The target is the toxin HicA from Burkholderiales.

Target sequence: MANIVKVLAQMESSPGGVRFADLVSVCEHFFGAARQSGSSHAVFKTPWAGDPRVNIQNDKGKAKAYQVRQVLQAIAKLKGQGNEL

Starting nanobody sequence: EVQLVESGGGLVQPGGSLRLSCAASGFDFDGSVMSWVRQAPGKGLEWVAVILNLVGITDYVDSVKGRFTISRDNAKKSLYLQMNSLRAEDTAVYYCARVSPGGDIYSVGAIDVRGQGTLVTVSS

Predicted starting complex, target first:
């Protein structure tokens, strides 16, 4: 099981090095079970319409750096909404 | 130049509280993972707390959980440590620190910048 805080720190400092499975764990922690998942991608629901979306792809075991940054933006937005709007 | 300047240390009785401050300059504070570490008399550095640069996600060494709170104010380029329910074993010099990008956030070895420290003494 991934240490969520450690994965978040890696996402901030080295997004290209984040493993897909670790990013899935972070997304599950913040957004719940994937709406759609498989070996090649996962899609998570957000409480808002539009961007940022939480769609992540498996790139040879790694997450894509730009999607890692999108997930960070989504987490920041989620925490900024407070009581889960 | 890169600087971290700690303040707020002092002498306090067990059960008391202190709030440490750290003023940062000369680097991208907003983009940095920040930490508090401490060194008790005769001992090595110990990691105390970390705060991430985005949403303020934090973590603490077990011995201070529930008593200490790390926080940051990016507009003021400042890092804080609120210390409550202080114990004699909290006596140490406390250092504000920047964590090297990609470094282990729980390791004192990943610190690439720290200040001169501020002394906290918890004694009857």
């Amino acid at each position: 099981m991934a240490n969520i805080v450690k994965v978040l720190a890696q996402m901030e400092s080295s997004p290209g090095g984040v493993r897909f499975a670790d990013l899935v764990s972070v997304c599950e922690h913040f957004f719940g079970a994937a709406r759609q998942s498989g070996s090649s991608h996962a899609v998570f629901k957000t409480p808002w319409a539009g961007d940022p979306r939480v769609n992540i792809q498996n790139d040879k075991g790694k997450a894509k750096a730009y999607q890692v940054r999108q997930v960070l933006q989504a987490i920041a937005k989620l925490k900024g909404q407070g009581n889960e709007l | 130049e890169v600087q971290l300047v700690e303040s707020g240390g002092g002498l306090v009785q067990p059960g008391g509280s202190l709030r440490l401050s750290c003023a940062a300059s000369g680097f991208d504070f907003d983009g940095s993972v920040m930490s508090w570490v401490r060194q008790a008399p005769g001992k090595g550095l110990e990691w105390v707390a970390v705060i991430l640069n985005l949403v303020g996600i934090t973590d603490y060494v077990d011995s201070v959980k529930g008593r200490f709170t790390i926080s940051r104010d990016n507009a003021k380029k400042s890092l804080y440590l609120q210390m409550n329910s202080l114990r004699a074993e909290d006596t140490a010099v406390y250092y504000c620190a920047r964590v090297s990008p990609g470094g282990d956030i729980y390791s004192v070895g990943a610190i690439d910048v720290r200040g001169q420290g501020t002394l906290v003494t918890v004694s009857s």

All structures and binding outcomes here are computed predictions, not measurements.

## Mutant 1

Does swapping the binder's leucine 52 to phenylalanine, leucine 54 to isoleucine and valine 55 to glutamine tighten binding?

Result: No, predicted binding is far weaker, so the starting design remains the current lead. The original CDR2 residues rest against the target's Leu8, Ala9, Glu12 and Ile75. The mutant has no reliable pose, leaving the cause open.

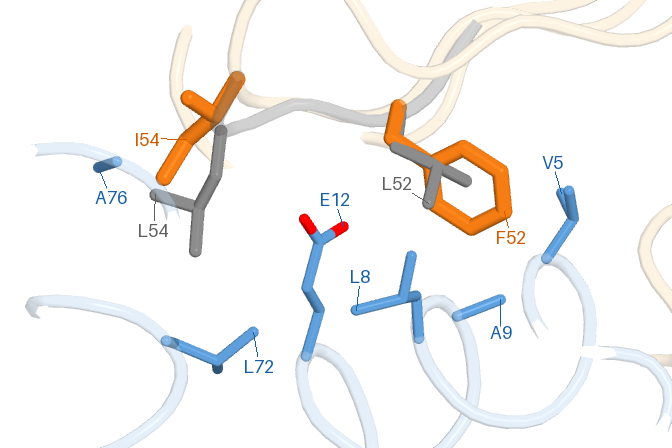
Leucine 52 to phenylalanine and leucine 54 to isoleucine, overlaid on the earlier pose near target Leu8 and Glu12 (old side chains gray, new orange, target blue). Only one of the repeated predictions is pictured each time, with dashes for its possible hydrogen bonds; the discussion ignores those that don't recur across predictions.

## Mutant 2

Do the binder swaps valine 33 to methionine and leucine 52 to isoleucine tend to improve or spoil binding?

Result: They tend to spoil predicted binding. In the current lead, Val33 grazes target Glu12, while Leu52 lies against target Leu8 and Ala9. Isoleucine branches closer to the backbone and may fit less well, but the mutant's placement is uncertain.

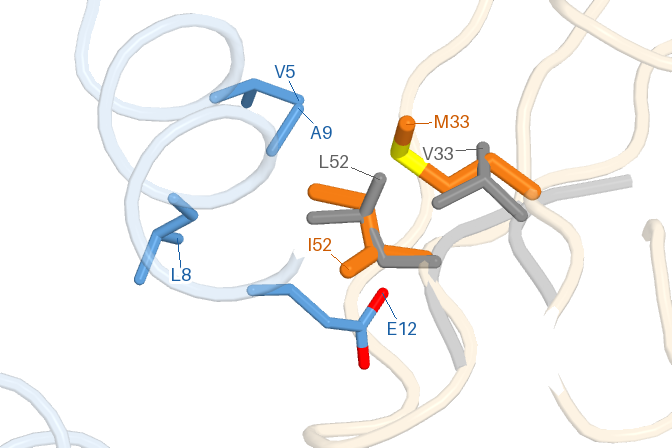
Leucine 52 to isoleucine and valine 33 to methionine, near target Leu8, Ala9 and Glu12.

## Mutant 3

What is the net effect of changing the binder's proline 101 to aspartate, glycine 102 to glutamine and aspartate 104 to tryptophan?

Result: A large loss in predicted binding. Originally, Pro101 brushes target Ser13, Gly102 makes a backbone hydrogen bond to it, and Asp104 forms a salt bridge with target Lys6. Tryptophan cannot replace that charge, though no dependable pose shows whether this matters.

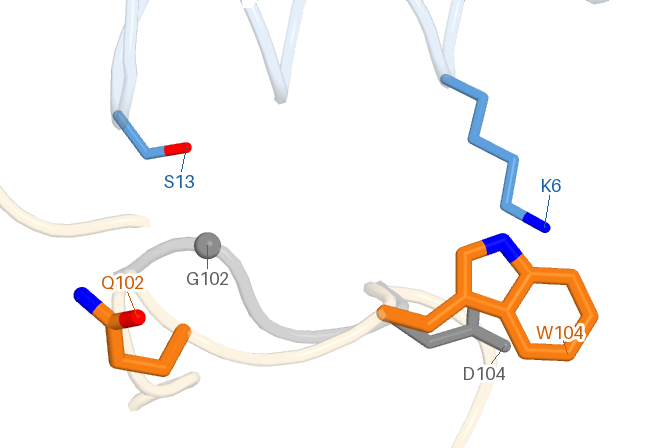
Aspartate 104 to tryptophan and glycine 102 to glutamine, overlaid on the earlier pose near target Lys6 and Ser13.

## Mutant 4

Does the binder hold more tightly with leucine 52 to phenylalanine, leucine 54 to phenylalanine and threonine 58 to glycine?

Result: No, it is predicted to hold far less tightly. The leucines cover target Leu8, Ala9 and Glu12, while Thr58 makes no lasting contact. Two rings may crowd this helix, although the mutant cannot be placed reliably.

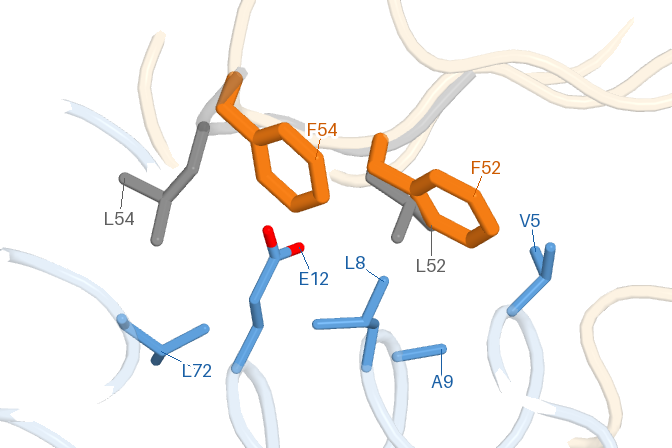
Leucines 52 and 54 to phenylalanine, overlaid on the earlier pose near target Leu8, Ala9 and Glu12.

## Mutant 5

Is binding improved or spoiled by changing the binder's asparagine 53 to glutamine, isoleucine 57 to valine and glycine 102 to histidine?

Result: Neither, by prediction, so the current lead stays. Gln53 keeps the backbone hydrogen bond to target Glu12 and adds packing there. Val57 loses target Val5, which binder Asp59 picks up, and His102 gives up the bond to target Ser13. These changes may offset each other.

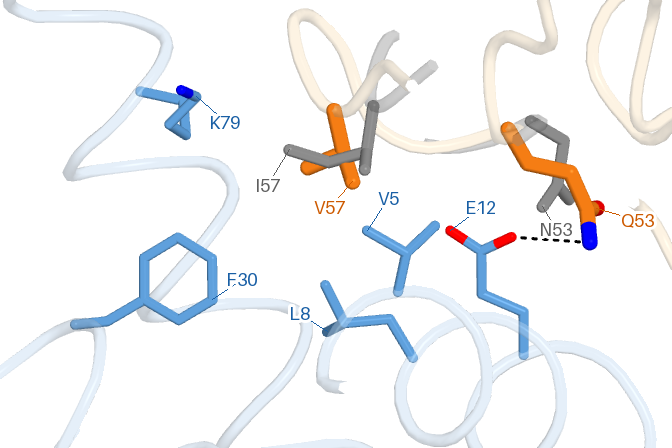
Isoleucine 57 to valine and asparagine 53 to glutamine, near target Val5, Leu8, Glu12 and Lys79.

## Mutant 6

What net effect follows from valine 33 to lysine and leucine 52 to asparagine in the binder?

Result: A large loss in computed binding. Lysine might attract nearby target Glu12, but polar asparagine probably suits target Leu8 and Ala9 poorly. No trustworthy pose emerges to test either idea.

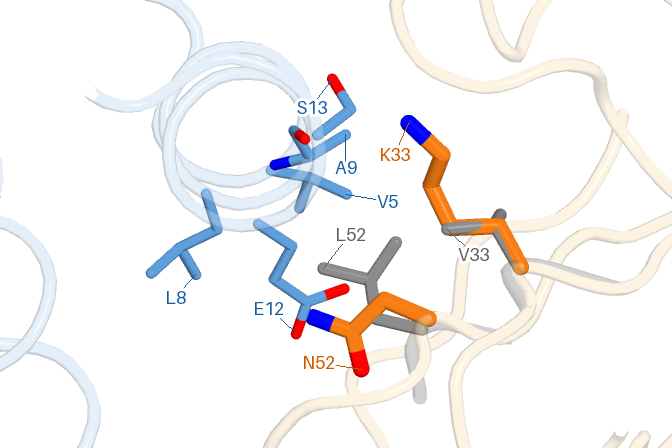
Leucine 52 to asparagine and valine 33 to lysine, overlaid on the earlier pose near target Leu8, Ala9 and Glu12.

## Mutant 7

Does a mutant with proline 101 to serine and isoleucine 105 to tryptophan bind more tightly than the current lead?

Result: No, modelled binding is much weaker. Binder Pro101 has little contact to lose, whereas Ile105 nestles against target Val5, Lys6 and Ala9. Tryptophan may fit poorly there, but its placement is unresolved.

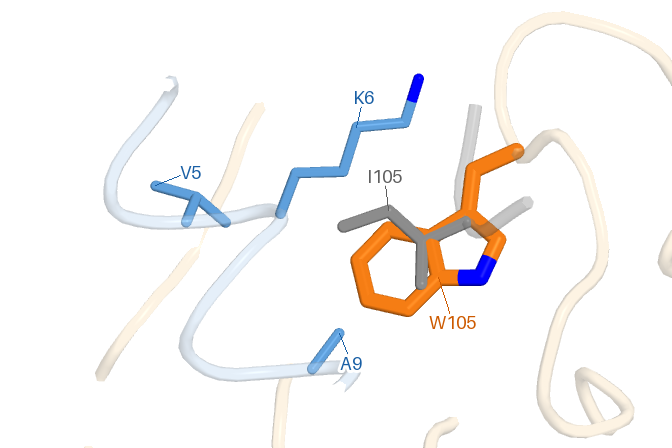
Isoleucine 105 to tryptophan, overlaid on the earlier pose near target Val5, Lys6 and Ala9.

## Mutant 8

Do asparagine 53 to leucine, glycine 102 to alanine and isoleucine 105 to proline tend to help or harm the binder?

Result: They tend to harm predicted binding. Asn53 and Gly102 originally make backbone hydrogen bonds to target Glu12 and Ser13, respectively. Proline could distort CDR3 where it meets target Val5 and Ala9, a conjecture without a settled pose.

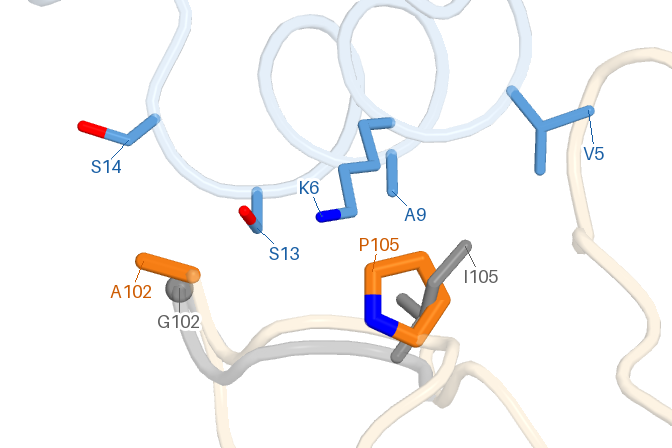
Isoleucine 105 to proline and glycine 102 to alanine, near target Val5, Ala9 and Ser13.

## Mutant 9

What is the net effect of swapping the binder's proline 101 to valine, isoleucine 105 to tryptophan and tyrosine 106 to isoleucine?

Result: A loss in predicted binding. Tyr106 hydrogen-bonds to target Asn3 and leans on target Lys6. Losing its ring and hydroxyl may hurt, as may Trp105, but the mutant's contacts remain undetermined.

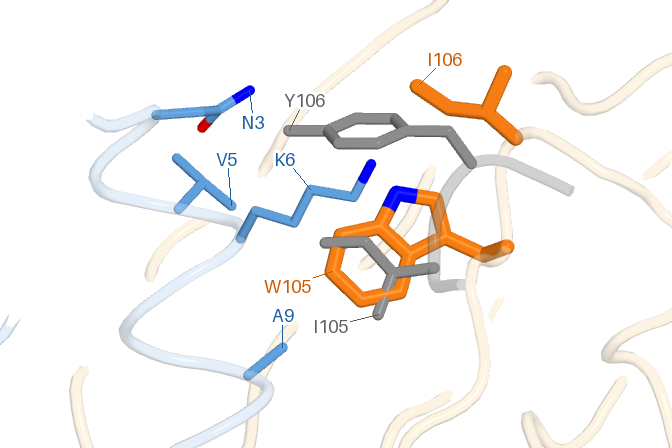
Isoleucine 105 to tryptophan and tyrosine 106 to isoleucine, overlaid on the earlier pose near target Asn3 and Lys6.

## Mutant 10

Does the binder grip more tightly with valine 55 to tryptophan and isoleucine 105 to tyrosine?

Result: No, its predicted grip is far weaker. Val55 touches target Ile75, and Ile105 meets the helix carrying target Ala9. Larger aromatic side chains may disturb these fits, though no convincing pose confirms it.

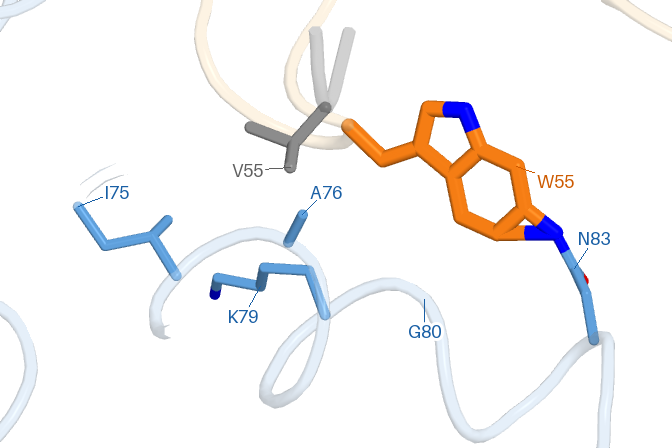
Valine 55 to tryptophan, near target Ile75, Ala76 and Lys79.

## Mutant 11

Do the binder swaps leucine 54 to isoleucine, glycine 102 to arginine and valine 108 to threonine improve or spoil binding?

Result: They seem to do neither in the prediction, and are not kept. Ile54 preserves the contacts with target Glu12 and adds target Leu72. Arg102 bonds to target Ser14 instead of Ser13, while position 108 still makes no steady contact. The new contacts bring no clear advantage.

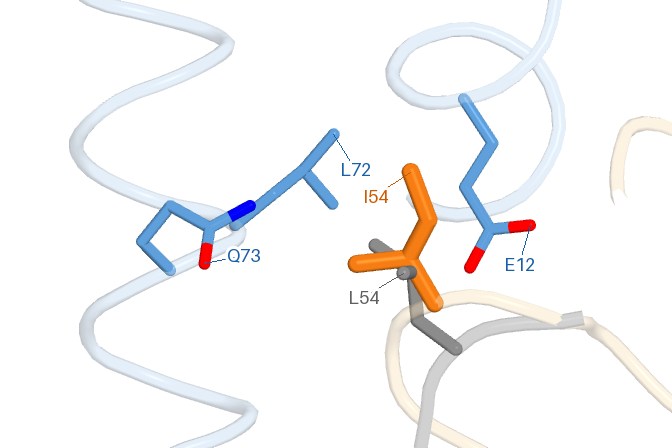
Leucine 54 to isoleucine, near target Glu12 and Leu72.

## Mutant 12

What is the net effect of leucine 54 to isoleucine and valine 55 to threonine in the binder?

Result: A gain in predicted binding, making this the current lead. Ile54 again reaches target Leu72. Thr55 stays against target Ile75 and adds hydrogen bonding, partly through the backbone, to target Glu12. Binder Gly102 loses its bond to target Ser13.

Threonine offers valine's shape with a hydroxyl, which plausibly suits a spot between a nonpolar side chain and a carboxylate. Neither swap is tested alone, however.

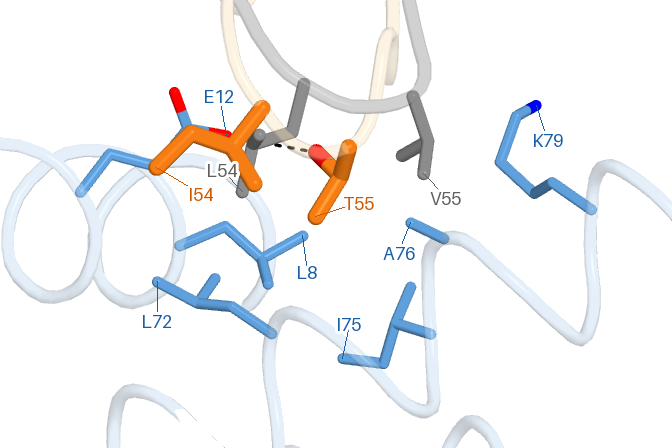
Valine 55 to threonine and leucine 54 to isoleucine, near target Glu12, Leu72 and Ile75.

## Mutant 13

Does the current lead bind more tightly after asparagine 53 to alanine, isoleucine 57 to valine and isoleucine 111 to valine?

Result: Yes, predicted binding is tighter, and all three swaps are carried forward. Ala53 retains the backbone bond to target Glu12. Val57 keeps target Val5, Leu8 and Lys79 but loses Phe30, and position 111 has no lasting contact before or after. These contacts do not explain the gain.

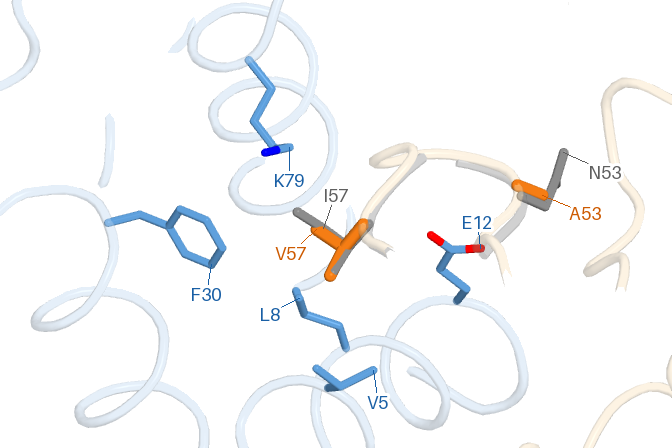
Isoleucine 57 to valine and asparagine 53 to alanine, near target Leu8, Glu12, Phe30 and Lys79.

## Mutant 14

Do leucine 52 to methionine, isoleucine 105 to tyrosine and tyrosine 106 to glutamine tend to improve or spoil the binder's hold?

Result: They badly spoil its predicted hold. Met52 trades target Leu8 for Glu12, Tyr105 adds target Lys6, and Gln106 hydrogen-bonds to that lysine instead of target Asn3. Binder Gly102 regains its bond to target Ser13. Losing the target's Leu8 and Asn3 at these positions may outweigh the additions.

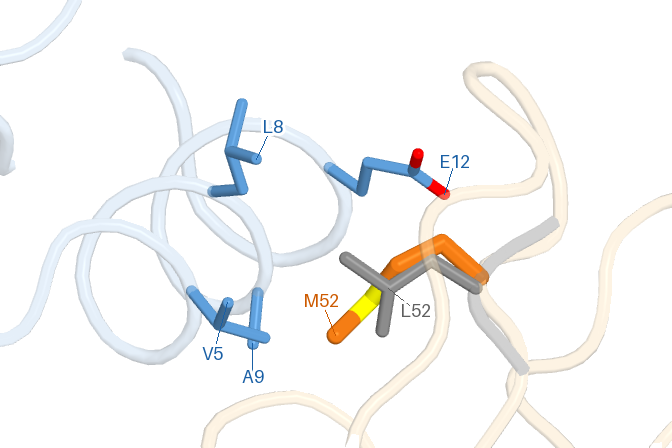
Leucine 52 to methionine, near target Leu8, Ala9 and Glu12.

## Mutant 15

What is the net effect of altering the current lead with isoleucine 54 to asparagine, threonine 55 to glutamate and valine 57 to threonine?

Result: A large loss in expected binding. Asn54 and Glu55 both lose target Leu72. Glu55 gains a salt bridge with target Lys79, to which Thr57 also hydrogen-bonds. However, Glu55 replaces hydrogen bonds to target Glu12 with a nearby negative charge, so repulsion and lost nonpolar packing probably dominate.

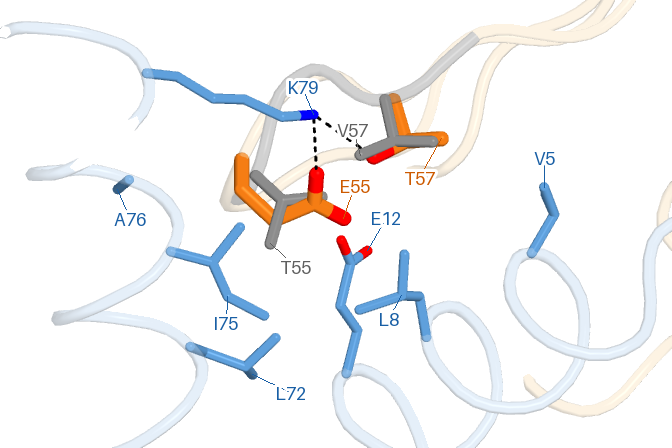
Threonine 55 to glutamate and valine 57 to threonine, near target Glu12, Leu72 and Lys79.

## Mutant 16

Does swapping the binder's valine 57 to tyrosine, valine 99 to alanine and glycine 102 to serine tighten binding?

Result: No, computed binding is far weaker. Tyr57 reaches target Phe30 but loses Lys79, while positions 99 and 102 still make little or no contact. Binder Leu52 and Pro101 gain packing against target Val5 and Ser13, respectively, so contacts alone hardly explain so large a drop.

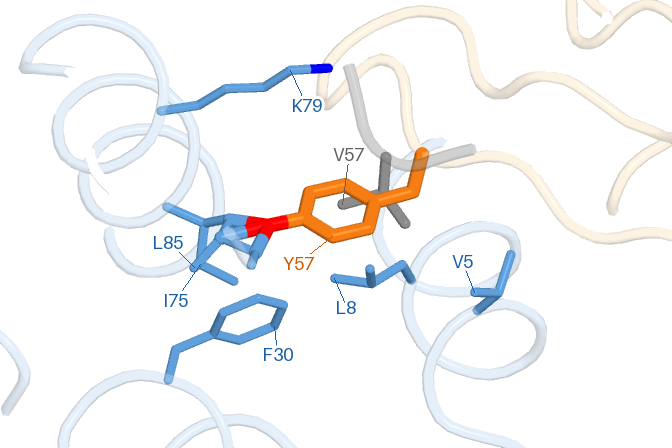
Valine 57 to tyrosine, near target Val5, Leu8, Phe30 and Lys79.

## What the predictions favor

The best design combines the swaps of mutants 12 and 13. It is predicted to bind far better than the start, with moderate confidence in its interface.

Final sequence: EVQLVESGGGLVQPGGSLRLSCAASGFDFDGSVMSWVRQAPGKGLEWVAVILAITGVTDYVDSVKGRFTISRDNAKKSLYLQMNSLRAEDTAVYYCARVSPGGDIYSVGAVDVRGQGTLVTVSS

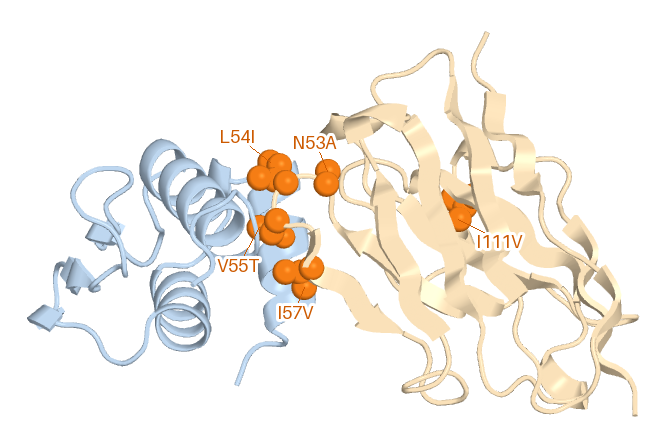
The final complex, with the target pale blue, the binder pale orange and changed side chains as orange spheres.

The predictions favor compact CDR2 side chains that combine hydrogen bonds to target Glu12 with nonpolar packing around it. Binder Ala53, Ile54 and Thr55 all make backbone bonds to that glutamate. Branched Ile54 reaches target Leu72, while small, polar Thr55 bonds further to Glu12 and touches target Leu72 and Ile75.

Elsewhere, they favor aliphatic binder residues at Leu52, Val57 and Ile105, covering target Val5, Leu8 and Ala9, and aromatic Tyr106 beside target Asn3 and Lys6.

They disfavor mutants that replace binder Leu52 or Ile105, put aromatic rings at 54, 55 or 57, or bring a negative charge to 55. Because every mutant combines several swaps, these preferences remain inferences.